# Editing a nanobody against a bacterial UPF0102 protein

Target, UPF0102 protein GEV06_00765: MAADPRGTLGESGEILACRELVRHGYAILERRYRTRGGEIDIVAEHRRTIVFVEVKTRRTVSFGQPAEAVTWIKRRRLRAMARDYLSHRRLGDRACRFDVVTVLWPVGQRPTIEIIENAFEADAW

Starting nanobody: QVQLQESGGGLVQAGGSLKLSCTASGLEFSDLGMGWFRQIARKKREFVASISPDGSRINYLDSVKGRFIISRDDAKNTLYLQMNSLKPEDTAVYYCAAGYVVRYGFREDQVDYWGQGTQVTVSS

The site joins a helical surface of the target (Ile15, Cys18, Arg19, Val22) to strand residues from Ala27 to Arg32, with Arg89 nearby. The nanobody approaches mainly through its CDR3 loop. Numbering runs sequentially along each chain, without an antibody scheme.

All structures and binding effects here are computed, not measured, and may be mistaken. Each round edits the nanobody and compares the result with the reference, the best design so far.

## CDR3 across helix and strand

Round 1. Is a variant with Tyr100 to Ala, Val101 to Pro and Asp112 to Tyr better, worse or the same as the starting design?

Prediction: Far worse. No reliable binding arrangement emerges. In the reference, Tyr100 rests on the target's Cys18 and Arg19, while Asp112 lies against its Ile15 and forms a salt bridge with its Arg31. Val101 only grazes the target. A lost ring, a lost charge or a proline-constrained backbone could each be responsible.

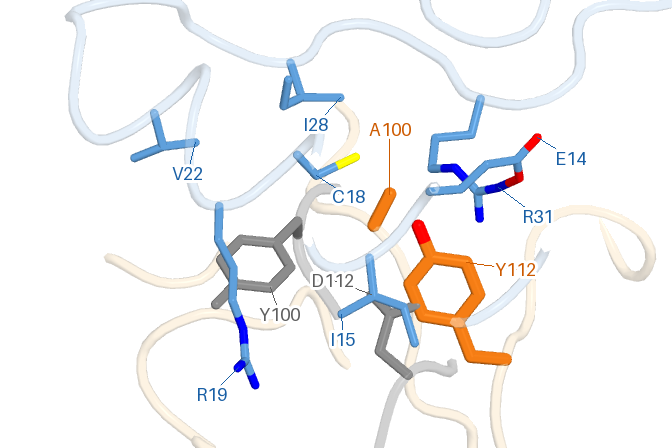
Tyr100 to Ala and Asp112 to Tyr near the target's Ile15, Cys18, Arg19 and Arg31, with old side chains gray, new ones orange and target residues blue. Each close-up shows one of several predicted models, with close polar atoms joined by dashes; some don't hold up in repeat predictions, and the text doesn't count them.

Round 2. Is Gln110 to Glu a gain-of-affinity edit?

Prediction: Yes, modelled affinity improves. Gln110 only brushes the target's Arg31, whereas Glu110 hydrogen-bonds to that residue's backbone. A carboxylate is a strong acceptor and probably suits this arginine-rich stretch. The variant becomes the reference.

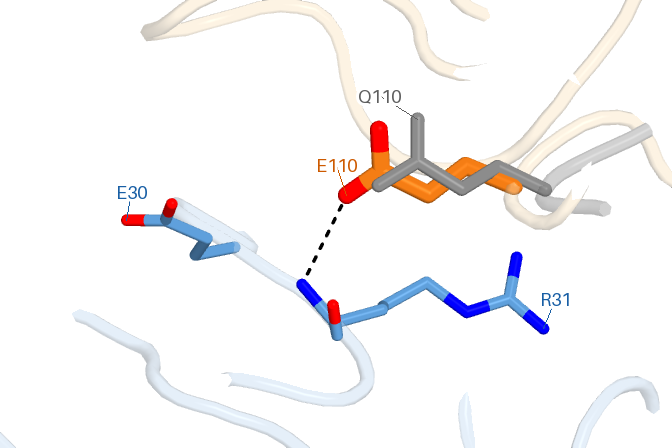
Gln110 to Glu beside the target's Glu30 and Arg31.

Round 3. Do Asp31 to Ile, Val101 to Ser and Arg103 to Lys together tend to improve or spoil binding?

Prediction: They tend to spoil it, so the reference stays. Binder positions 31 and 103 keep their contacts with the target's Val22 and Leu29, respectively. Val101 now packs against the target's Arg31, but Ser101 merely skims its Ile28. That lost packing may be the cost, though it is not isolated. Meanwhile the binder's Glu28 pairs with the target's Arg23, and Tyr100 reaches Val22, without rescuing the variant.

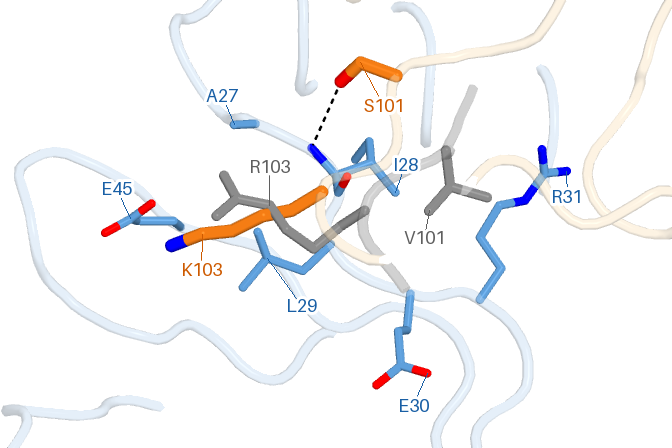
Arg103 to Lys and Val101 to Ser along the target's Ile28, Leu29 and Arg31.

Round 4. What is the binding outcome of Asp112 to Glu?

Prediction: Greatly impaired binding, with no dependable placement on the target. The charge is conserved, but the side chain grows by one methylene. The space where Asp112 meets the target's Ile15 and Arg31 may be too tight for it.

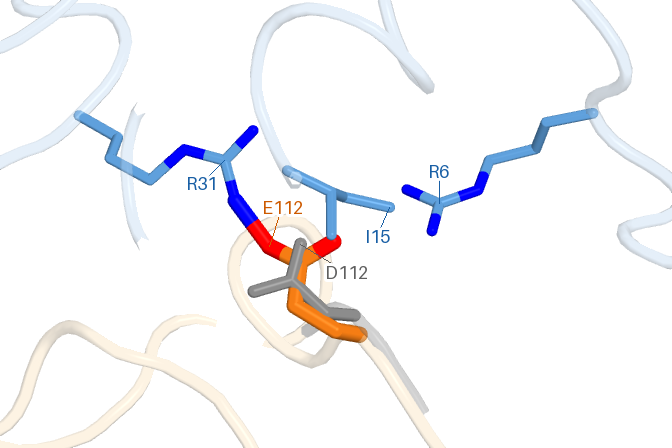
Asp112 to Glu near the target's Arg6, Ile15 and Arg31.

Round 5. Would Tyr100 to Glu, Tyr104 to Asp and Asp109 to Trp be expected to raise or lower binding?

Prediction: Lower it sharply, most likely. No convincing complex forms. In the reference, Tyr100 covers the target's Cys18 and Arg19 and hydrogen-bonds to the latter. Tyr104 lies on the target's Leu29, Glu30 and Arg89, and Asp109 scarcely meets its Arg32. Small acids probably replace the rings poorly, but the blame cannot be divided.

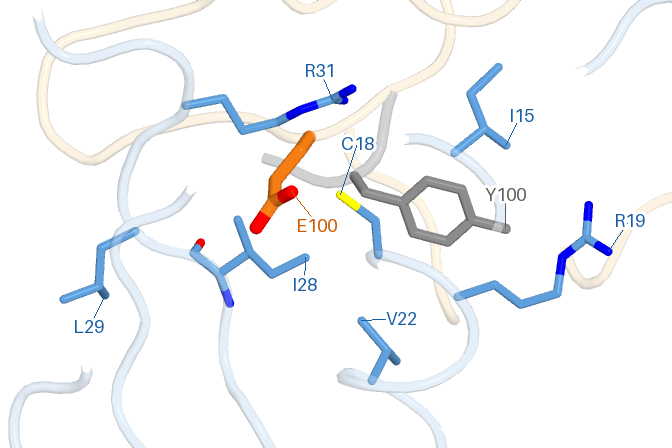
Tyr100 to Glu, laid onto the reference's pose, near the target's Cys18, Arg19 and Val22.

Round 6. Is binding increased, decreased or unchanged by Glu110 to Arg, Asp112 to Phe and Tyr113 to Arg?

Prediction: Greatly decreased, and the nanobody finds no settled position. The edits remove both acids that engage the target's Arg31, along with Tyr113, which hydrogen-bonds to its Glu11 and Arg19. Added positive charge and crowding at 112 are both plausible causes.

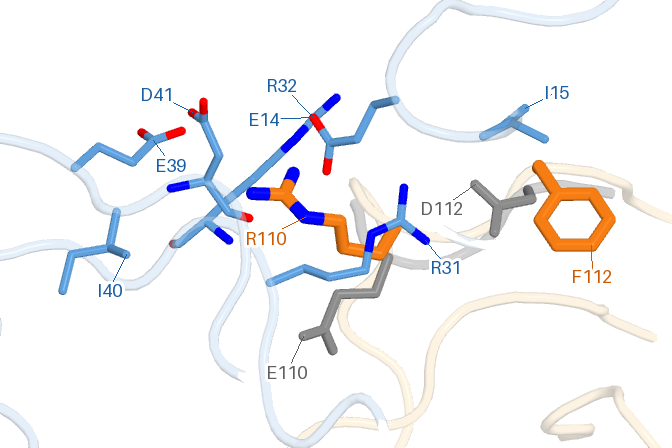
Asp112 to Phe and Glu110 to Arg, laid onto the reference's pose, near the target's Ile15, Arg31 and Arg32.

## The tyrosines at 100 and 104

Round 7. Is the Tyr100 to Gln variant better, worse or the same as the reference?

Prediction: Far worse. This edit alone leaves no credible complex. Glutamine can still form hydrogen bonds but has no broad ring to lay over the target's Cys18 and Arg19, which suggests that tyrosine's packing matters.

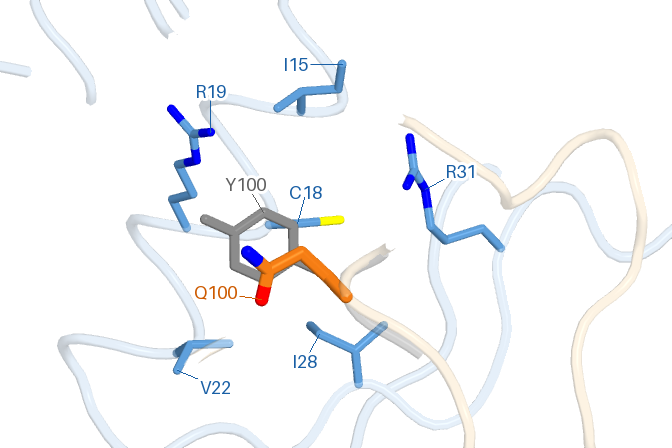
Tyr100 to Gln beside the target's Cys18, Arg19 and Val22.

Round 8. Does Tyr104 to Ser bring a gain in affinity?

Prediction: No, modelled affinity is about unchanged, and Tyr104 stays. Serine gives up the packing on the target's Leu29, Glu30 and Arg89, but other contacts may compensate. The binder's Arg107 pairs with Glu30, Tyr100 reaches Val22, and Arg103 trades packing on Leu29 for a hydrogen bond to its backbone.

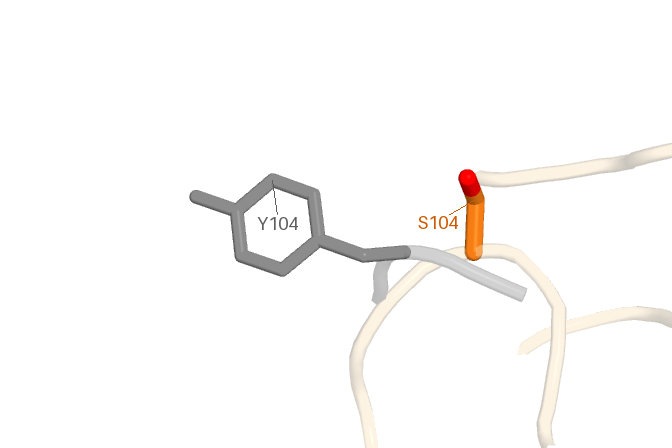
Tyr104 to Ser, with the old binder laid onto the new pose and no target residue close enough to draw.

## Around the target's Ile15 and Arg31

Round 9. Do Asp31 to Ile, Gly99 to Ser and Asp112 to Ala tend to improve or spoil binding?

Prediction: They tend to improve it, and all three enter the reference. Ala112 keeps the contact with the target's Ile15 while surrendering the salt bridge to its Arg31, so that bridge appears dispensable. The binder's Ile31 offers the target's Val22 a nonpolar partner, and position 99 still makes no lasting contact. Tyr100 also reaches Val22, and Arg107 pairs with the target's Glu30, though Glu110 now sits near that same acid. No single edit can take the credit.

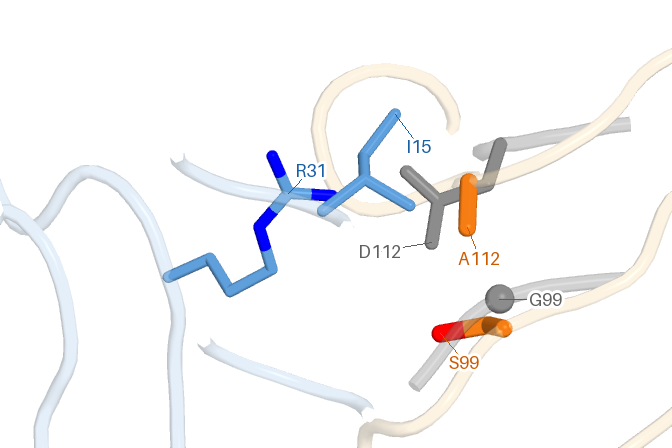
Asp112 to Ala and Gly99 to Ser, with the target's Ile15 and Arg31.

Round 10. How does binding fare with Val111 to Leu?

Prediction: Essentially unchanged binding, so Val111 remains. Valine hardly reaches the target's Arg31, and Leu111 makes a backbone hydrogen bond to its Arg6. Neither side chain seems to contribute much.

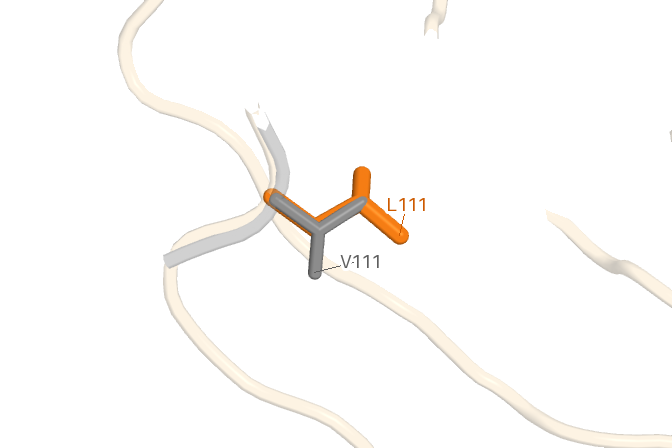
Val111 to Leu, with no target residue close enough to draw.

Round 11. Would Glu110 to Arg, Val111 to Glu and Tyr113 to Val be expected to raise or lower binding?

Prediction: Lower it greatly, most likely. The nanobody shifts on the target. Arg110 loses the hydrogen bonds and packing that Glu110 makes with the target's Arg31, and Val113 meets Thr8 and Leu9 instead of Glu11 and Ile15. The binder's Arg107 and Ala112 lose contacts too. Glu111 and Asp109 form new salt bridges to Arg31, but these apparently cannot replace the original network.

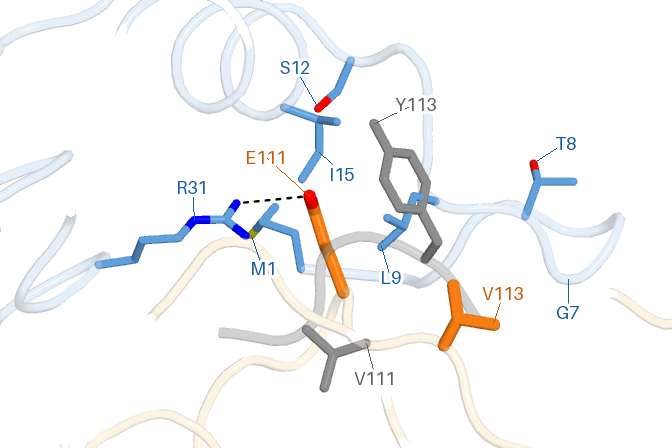
Tyr113 to Val and Val111 to Glu near the target's Thr8, Leu9, Ile15 and Arg31.

Round 12. Is binding increased, decreased or unchanged by Glu110 to Lys?

Prediction: Greatly decreased. Lysine keeps the hydrogen bonds and packing with the target's Arg31 and even ends the like-charge encounter with its Glu30. However, the binder's Arg107 loses both its salt bridge to Glu30 and its hydrogen bond to Arg31's backbone. Glu110 may help position Arg107, whereas lysine would repel it and the target's nearby arginines.

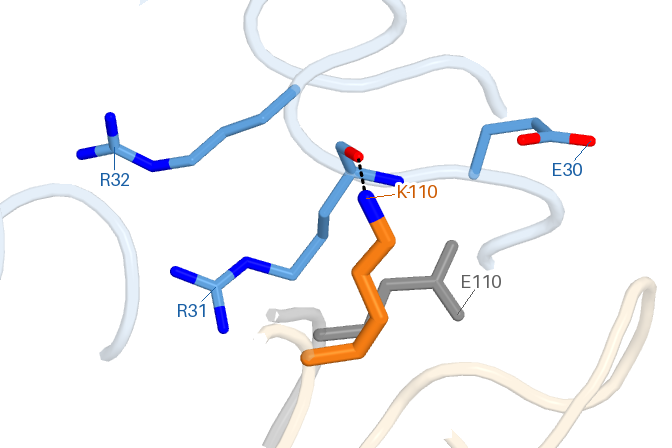
Glu110 to Lys beside the target's Glu30, Arg31 and Arg32.

## CDR3 and the neighbouring loops

Round 13. Is a variant with Tyr100 to Arg, Arg103 to Tyr and Glu108 to Asp better, worse or the same as the reference?

Prediction: Far worse, with no trustworthy arrangement. Arg100 replaces the ring covering the target's Cys18, Arg19 and Val22 with a positive charge that Arg19 could repel. Arg103's contact with the target's Leu29 is also at stake, while Glu108 has no regular partner on the target. Round 7 makes position 100 the leading suspect.

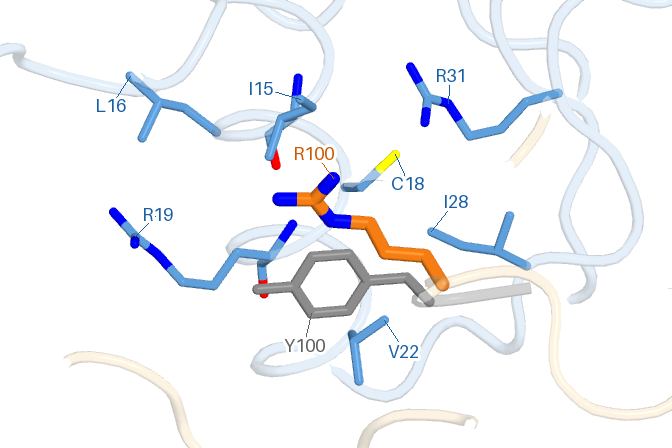
Tyr100 to Arg, laid onto the reference's pose, near the target's Cys18, Arg19 and Val22.

Round 14. Do Tyr100 to Trp, Val101 to Leu and Glu110 to Trp bring a gain in affinity?

Prediction: No, they greatly reduce expected affinity and leave the placement unresolved. All three enlarge residues already in contact: Tyr100 with the helix, and Val101 and Glu110 with the target's Glu30 and Arg31. Crowding is plausible, but tryptophan at 100 is not tested alone.

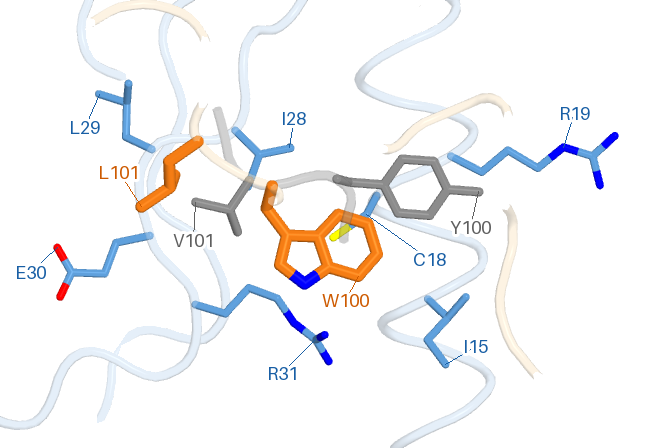
Tyr100 to Trp and Val101 to Leu near the target's Cys18, Arg19, Glu30 and Arg31.

Round 15. Do Glu28 to Asp and Gly33 to Ala in CDR1, with Arg57 to Thr in CDR2, tend to improve or spoil binding?

Prediction: They tend to improve it, and all three are kept. None of the new side chains holds a steady target contact, and the binder's Glu28 salt bridge to the target's Arg23 disappears. Elsewhere, Arg103 gains a salt bridge to the target's Glu45, Arg107 nears its like-charged Arg89, and Val102, Tyr104 and Arg107 each shed a contact. These changes do not clearly explain the gain, which may be indirect.

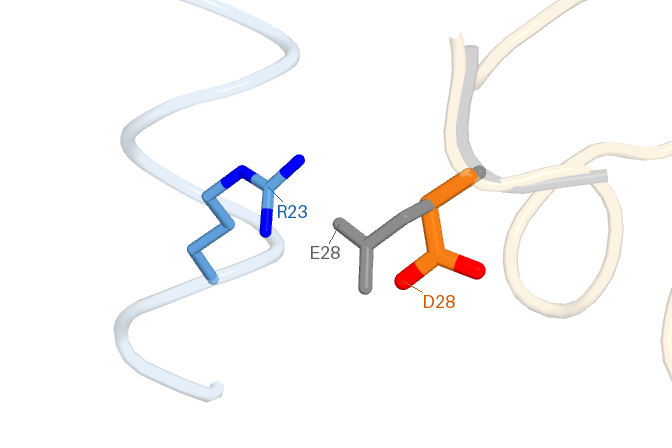
Glu28 to Asp beside the target's Arg23.

## The whole interface

The round 15 design is the best overall and is predicted to bind far better than the start, with a confidently modelled interface. It carries the edits from rounds 2, 9 and 15.

Final nanobody: QVQLQESGGGLVQAGGSLKLSCTASGLDFSILAMGWFRQIARKKREFVASISPDGSTINYLDSVKGRFIISRDDAKNTLYLQMNSLKPEDTAVYYCAASYVVRYGFREDEVAYWGQGTQVTVSS

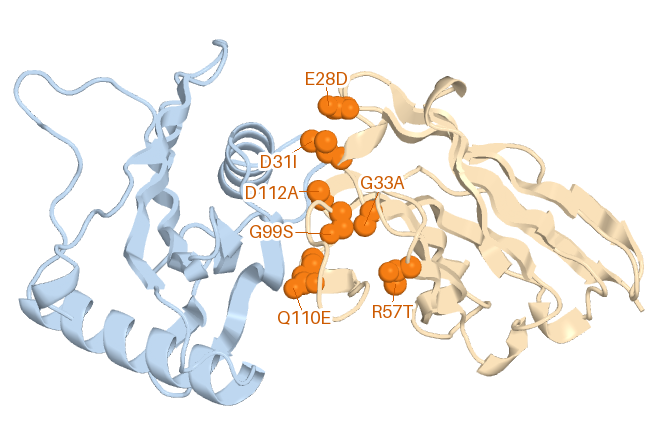
The final complex, with the target pale blue, the binder pale orange and side chains that differ from the start shown as orange spheres.

On the helical side, the predictions favor tyrosine at binder position 100, covering the target's Cys18, Arg19 and Val22. They also favor a small residue at 112 against Ile15, with alanine in the best design. The binder's Ile31 meets Val22 and its Tyr113 engages Glu11 and Ile15, though neither is tested alone.

Along the strands, they favor glutamate at 110, hydrogen-bonded to the target's Arg31. The best design also packs Val101 against the target's Ile28 and Arg31, pairs Val102's backbone with that of Ile28, and forms salt bridges from Arg103 to Glu45 and from Arg107 to Glu30. Position 104 tolerates serine, and 111 tolerates leucine.

The predictions argue against replacing Tyr100, putting a positive charge at 110, or using anything larger than aspartate at 112. They also caution against trading a well-fitted network of packing and hydrogen bonds for new salt bridges.